Student: What are the two sequences?

The target, a winged helix DNA-binding protein from a Micrarchaeota archaeon: MPLSFIRDKPARVLLTLKDSSTPWHLSKIARSTGTTYVYVTKFISELARKGLVAIEAKGKKRLVKLTEKGILVANALDELKKKLE

The starting antibody Fv: VH: DVQLQESGPSLVKPSQTLSLTCSVTGDSVTDDPWSWIRKFPGNRLEYMGYVDYDGEAYYNPSLKSRISITRDTSKNQYYLDLNSVTTEDTATYYCANVEGEYWGQGTLVTVSA VL: DIVLTQSPATLSVTPGNSVSLSCRASQSVSNYLHWYQQKSHESPRLLIKFANQLMSGIPSRFSGSGSGTDFTLSINSVETEDFGMYFCQQGLDEPVTFGGGTKLEIK

The two are predicted to dock like this:
């Protein structure tokens, strides 16, 4: 059961991106988190503006990675979820 | 100037595979995720799935065991295959980009013995 | 699946009058609600994305409002070219779903 004060979709996206070994393009993020492509596109843009992710455009592909700040936030979120379980 | 055009048979027999092609001009099929949507008699719309710019597909769970969406980047086309069709699959089929900005004109497919 | 309920099913209007079309979602879709128009023998045309963002080339007599579960498409001073079907679509949860449509017809 998701925690009511932690929004489920934002949390799933951030925690999914902690896997730095996966090349995360937008549609793969959507499929892995059970969200839509449109949602992910908008949310990743918001995270980029906040400095939590970097979007690397390699040719026509757009790959998403957590920044150093993003890693700290994702780890804190993960720790919070574990403490509340 | 992006244009989409569906092509394929207008009549398919029950139990066969419905196969449609979407030809994309004015954009590369690798530059956008591309979807299939169908409209049933009675104006009900169903989102069927999409193929992304890496060739990975998403399918509506209601169709998961019967649907395949693929592409051919050299022809700038993407495809719908729907297996084991019944008369309930009679609909107008549209190709469109996922964001809904570009649509083909639609093609009516009738499933009938 | 998120169910979108559009009302009324049919709306008869005299050109020049204004109308509002309702779309209600079975659970919150935030602002991930989009509106399409489909005229007879045409493909769907995206009018409004994200509840209230009018697409380029769509006349300013169209507007959208709402968030969460209750959404409205408004047409100020309906023109004869506006008659046809209107669908809402949610883009928050998979699978993407559409409403049943509202037919806008001449009175």

Where is the site?

Tutor: It spans the target's helix residues K9, S27, R31, Y37, V38, Y39, T41, K42 and F43, loop residues H25, G34, T35, T36 and K60, and strand residue K61. Numbering is sequential along each chain, rather than by an antibody scheme. All structures and changes in binding here are predictions, not measurements. The starting antibody has no reliable pose, and is the template until a trial improves on it.

Student: What does the first trial, light-chain E94D in CDR-L3, do?

Tutor: It is predicted to be neutral, so the template stays. The shorter acid only grazes target G34, T35 and T36, and there is no dependable earlier pose for comparison.

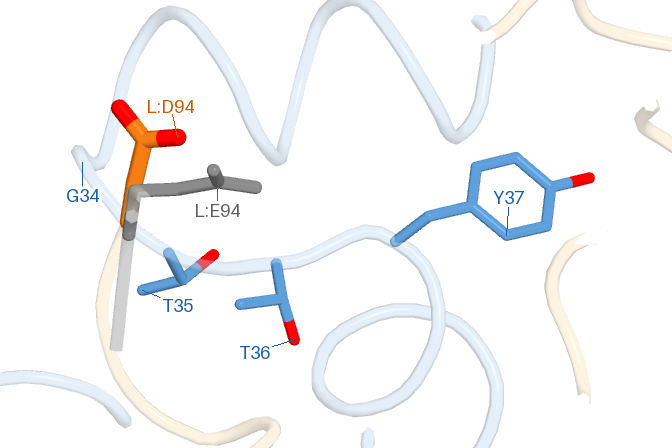
Light-chain E94D near target G34, T35 and T36, with the old side chain gray, the new one orange and target residues blue. In every panel, a dashed line is a polar contact in that particular model; a bond that most other predictions lack is treated as absent in the text.

Student: And light-chain Y32W, in CDR-L1?

Tutor: Predicted affinity is essentially unchanged, and the mutation is left out. Neither aromatic gives a trustworthy pose, so we learn little about the fit.

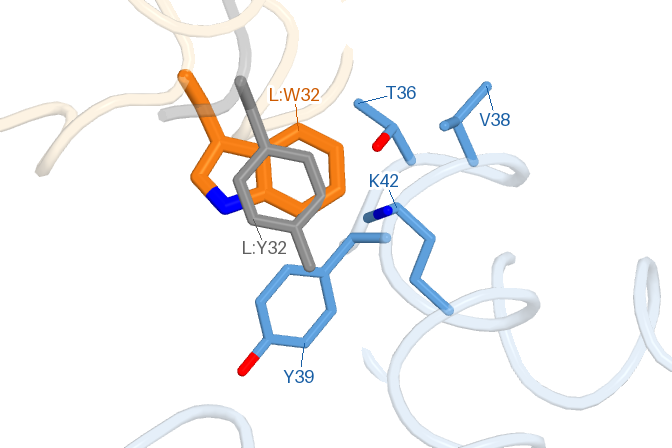
Light-chain Y32W with target V38, Y39 and K42.

Student: What about heavy-chain V98W, in CDR-H3?

Tutor: That is a poorer predicted binder, and is dropped. The indole may be too bulky, but with both poses uncertain, no contact supports that guess.

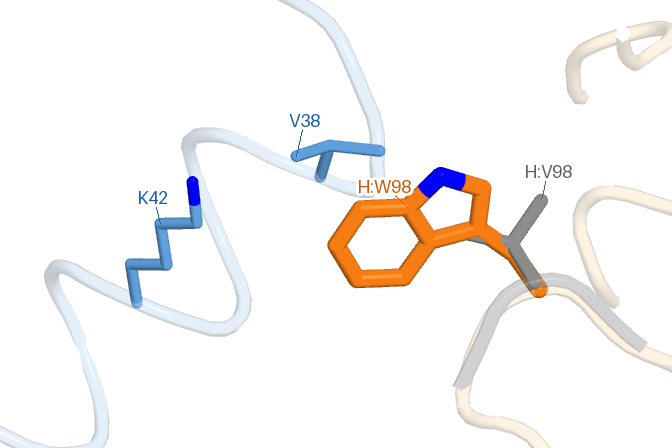
Heavy-chain V98W with target V38 and K42, the old binder laid onto the new pose.

Student: How does heavy-chain D52T fare, in CDR-H2?

Tutor: Predicted affinity decreases, so aspartate stays. Removing a negative charge could be costly against such a basic site, though the placement remains too uncertain to tell.

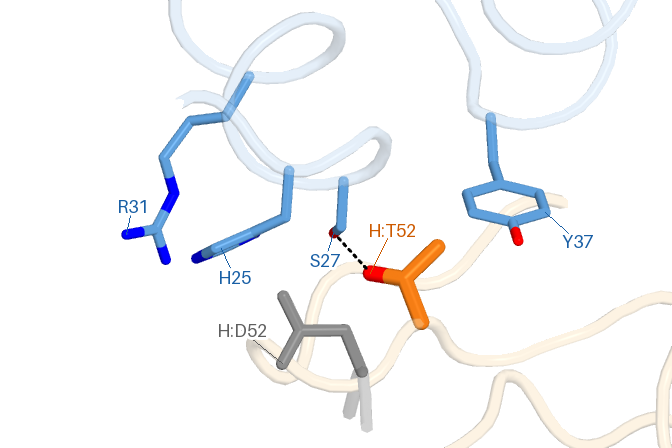
Heavy-chain D52T with target H25, S27, R31 and Y37.

Student: And heavy-chain D54N, in the same loop?

Tutor: It is predicted to be neutral and is not kept. An amide replaces an acid of similar size, and the antibody still finds no settled position.

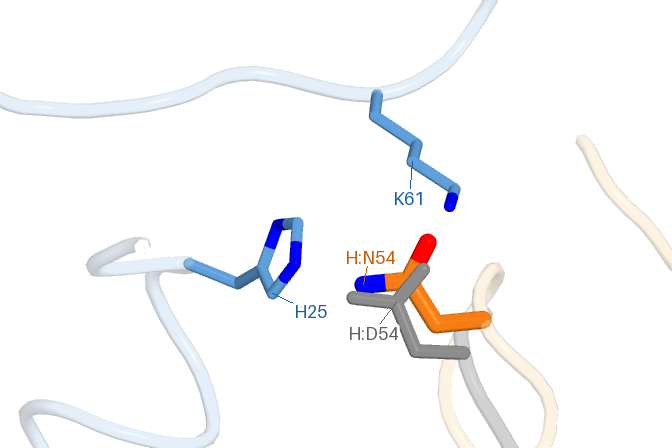
Heavy-chain D54N with target H25 and K61.

Student: What happens with heavy-chain V98I?

Tutor: This is a better predicted binder and becomes the template. A credible pose emerges, with the isoleucine resting against target Y37. Since tryptophan fared worse, I infer that this spot suits a little more aliphatic reach, but not a large ring.

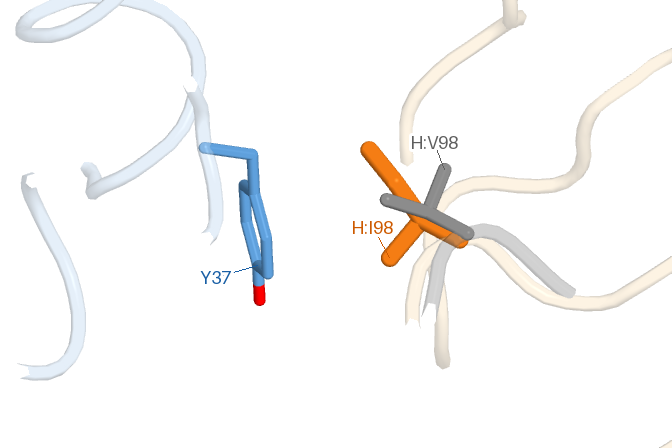
Heavy-chain V98I with target Y37.

Student: What does light-chain E94N do?

Tutor: Predicted affinity holds steady, so the template is unchanged. The glutamate lies against target T36; asparagine keeps that contact and adds a hydrogen bond to the backbone of target T35. An extra bond need not bring a net gain, perhaps because it only replaces one to water.

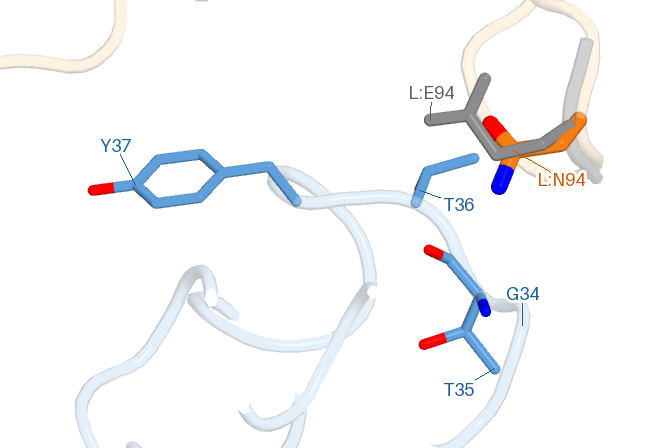
Light-chain E94N with target G34, T35, T36 and Y37.

Student: And heavy-chain P33L, in CDR-H1?

Tutor: It is predicted to be beneficial and joins the template. Both residues contact target Y37, but leucine may cover the ring better or free the loop's backbone. Meanwhile, heavy-chain D32 gains a salt bridge to target K60, and heavy-chain D54 loses its contact with target K61.

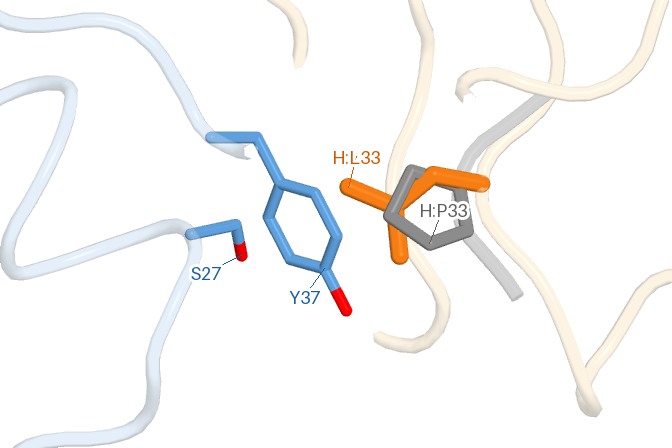
Heavy-chain P33L with target S27 and Y37.

Student: What about heavy-chain Y50N and E99F together with light-chain D93Q?

Tutor: Predicted affinity decreases, and none is kept. In CDR-H3, heavy-chain F99 lies against target Y37, V38 and T41, where glutamate only brushed Y37. But heavy-chain N50 loses the tyrosine's faint contacts with target S27 and R31, and light-chain Q93 gives up a salt bridge to target K9, merely grazing K9 and T36.

Elsewhere, heavy-chain D31 takes over the bridge to target K60 from D32, and light-chain E94 leaves target T36. Losing the K9 bridge is a plausible cost, but this trial cannot separate the mutations.

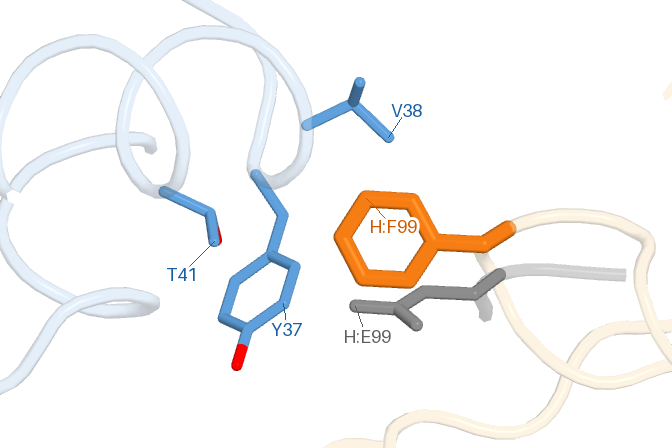
Heavy-chain E99F with target Y37, V38 and T41.

Student: How does light-chain E94F do?

Tutor: It is predicted to be deleterious and is discarded. Contact with target T36 gives way to a hydrogen bond between this residue's backbone and that of target G34. Heavy-chain Y53 leaves target H25, and light-chain Y32 leaves target V38.

The bridge to target K60 again passes from heavy-chain D32 to D31, while heavy-chain Y50 hydrogen-bonds to target S27 and heavy-chain D54 meets target K61. As aspartate and asparagine were tolerated, the ring probably unsettles the fit at this polar loop.

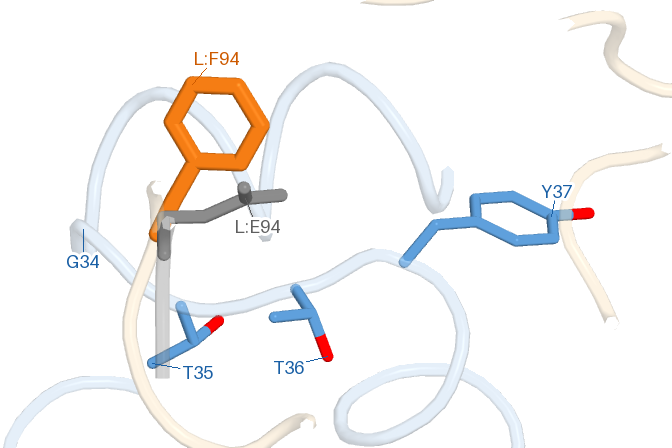
Light-chain E94F with target G34, T35, T36 and Y37.

Student: And heavy-chain D32F, in CDR-H1?

Tutor: The result is a poorer predicted binder, so the template stands. The aspartate lies against target K60 and forms a salt bridge with it, whereas phenylalanine makes no lasting contact. That lost charge pairing likely explains the decline.

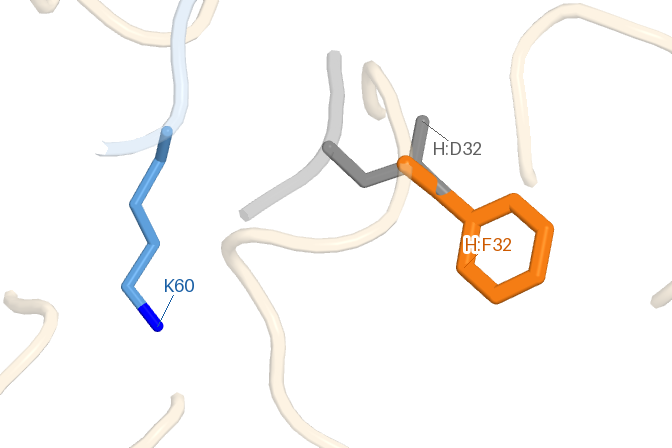
Heavy-chain D32F with target K60.

Student: What does light-chain G91V do, in CDR-L3?

Tutor: Predicted affinity increases, making this the new template. The backbone hydrogen bond to target T36 survives, and valine adds contact with target V38. It seems to fill space that glycine leaves empty beside a hydrophobic side chain.

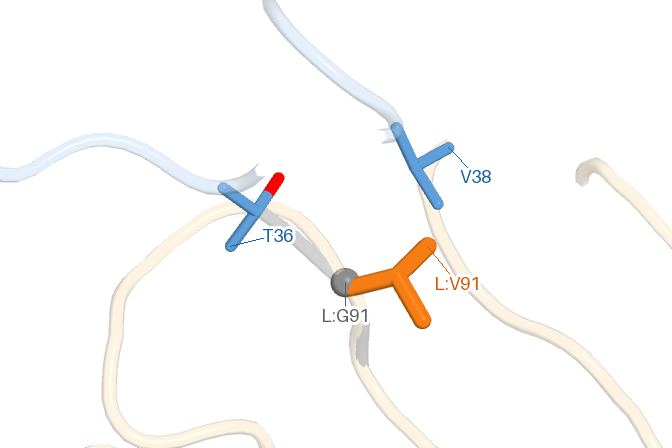
Light-chain G91V with target T36 and V38.

Student: What about heavy-chain Y53D with light-chain L92Y and E94N?

Tutor: Together they are predicted to be beneficial, and all enter the template. Heavy-chain Y53 lay against target H25 and K61; the aspartate instead hydrogen-bonds to target S27 and makes a backbone hydrogen bond with K61. Nearby, heavy-chain D52 loses its bond to target S27, while heavy-chain D54 forms a salt bridge with target R31 and heavy-chain E56 settles against that arginine.

Light-chain Y92 keeps leucine's contacts with target K9 and Y39 and adds a backbone hydrogen bond with K9. Light-chain N94 still touches target T36. E94N alone was neutral earlier, which points toward the other mutations, but neither is tested separately.

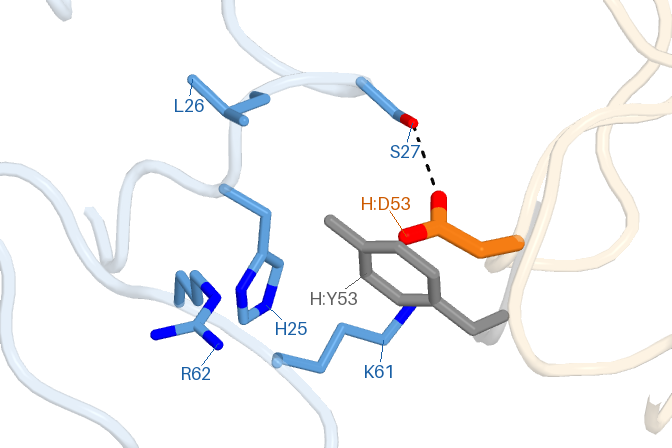
Heavy-chain Y53D with target H25, S27 and K61.

Student: And light-chain M55L, in CDR-L2?

Tutor: Predicted affinity barely moves, and methionine stays. Neither side chain makes sustained contact with the target, which fits that result.

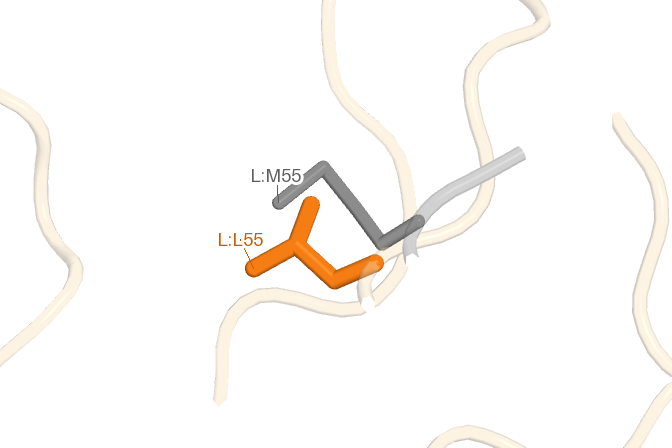
Light-chain M55L, with no target residue close enough to be drawn.

Student: What happens with heavy-chain E99K?

Tutor: The charge reversal is predicted to be neutral and is not adopted. Glutamate only skims target V38 and T41, and lysine has no persistent contact, so charge here appears to matter little.

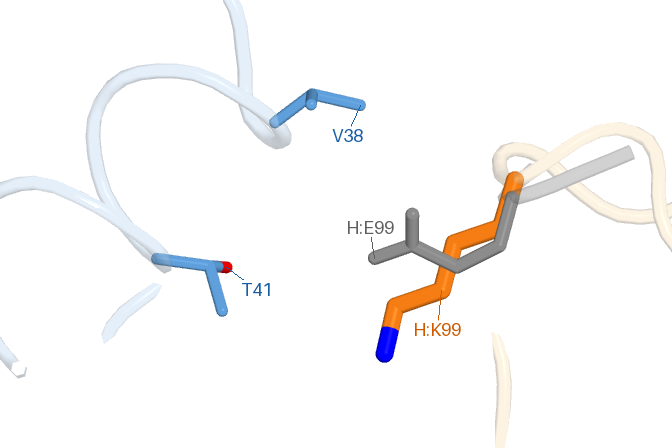
Heavy-chain E99K with target V38 and T41.

Student: How does light-chain Y32W fare on the current template?

Tutor: It is a far poorer predicted binder, so tyrosine stays. The tyrosine sits against target Y39 and K42; tryptophan keeps those contacts and adds target V38, so the contacts alone do not explain the drop. Perhaps the larger ring strains a close fit that did not exist when the same mutation was neutral.

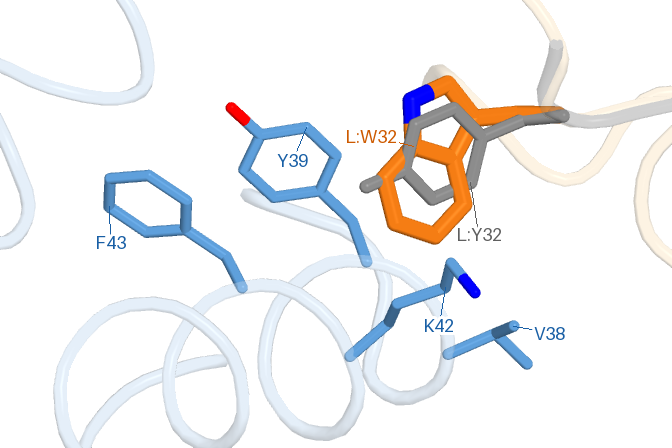
Light-chain Y32W with target V38, Y39, K42 and F43.

Student: Which design is best overall?

Tutor: The one carrying heavy-chain P33L, Y53D and V98I with light-chain G91V, L92Y and E94N. It is a far better predicted binder than the start, and its interface is modelled with confidence.

Its sequence: VH: DVQLQESGPSLVKPSQTLSLTCSVTGDSVTDDLWSWIRKFPGNRLEYMGYVDDDGEAYYNPSLKSRISITRDTSKNQYYLDLNSVTTEDTATYYCANIEGEYWGQGTLVTVSA VL: DIVLTQSPATLSVTPGNSVSLSCRASQSVSNYLHWYQQKSHESPRLLIKFANQLMSGIPSRFSGSGSGTDFTLSINSVETEDFGMYFCQQVYDNPVTFGGGTKLEIK

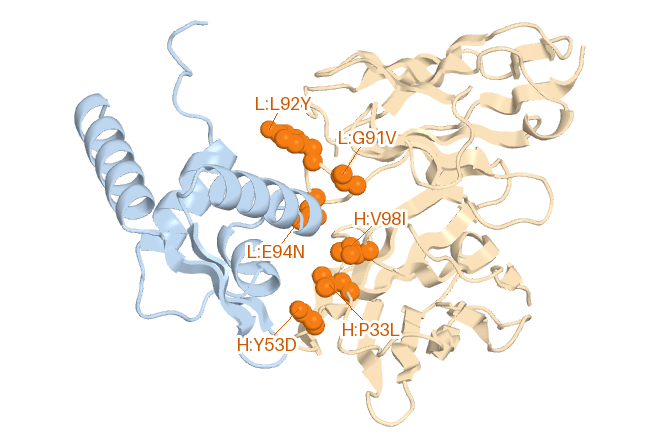
The whole final complex, with the target pale blue, the binder pale orange and side chains that differ from the start as orange spheres.

Student: So what does this target want from a binder?

Tutor: The predictions favor medium-sized aliphatic side chains at the center: heavy-chain L33 and I98 on target Y37, and light-chain V91 on target V38. Each improves predicted affinity as a single mutation. Beside them, light-chain aromatics cover the same helix, with Y32 on target Y39 and K42, F50 on target V38 and K42, and Y92 on target Y39 and K9.

Around that core, they favor acids facing the target's basic residues. Heavy-chain D52 and D54 pair with target R31, D54 also with target K61, and light-chain D93 with target K9. Target K60 pairs with heavy-chain D31 in the final model, and with D32 in some earlier ones. Polar side chains suit heavy-chain 53, where aspartate bonds to target S27, and light-chain 94, beside target T36, though the evidence for D53 comes from a combined trial.

The predictions argue against tryptophan at heavy-chain 98 or light-chain 32, phenylalanine at light-chain 94, and trading away the acids at heavy-chain 32 or 52. Added contacts help only when they suit the fit of the whole interface.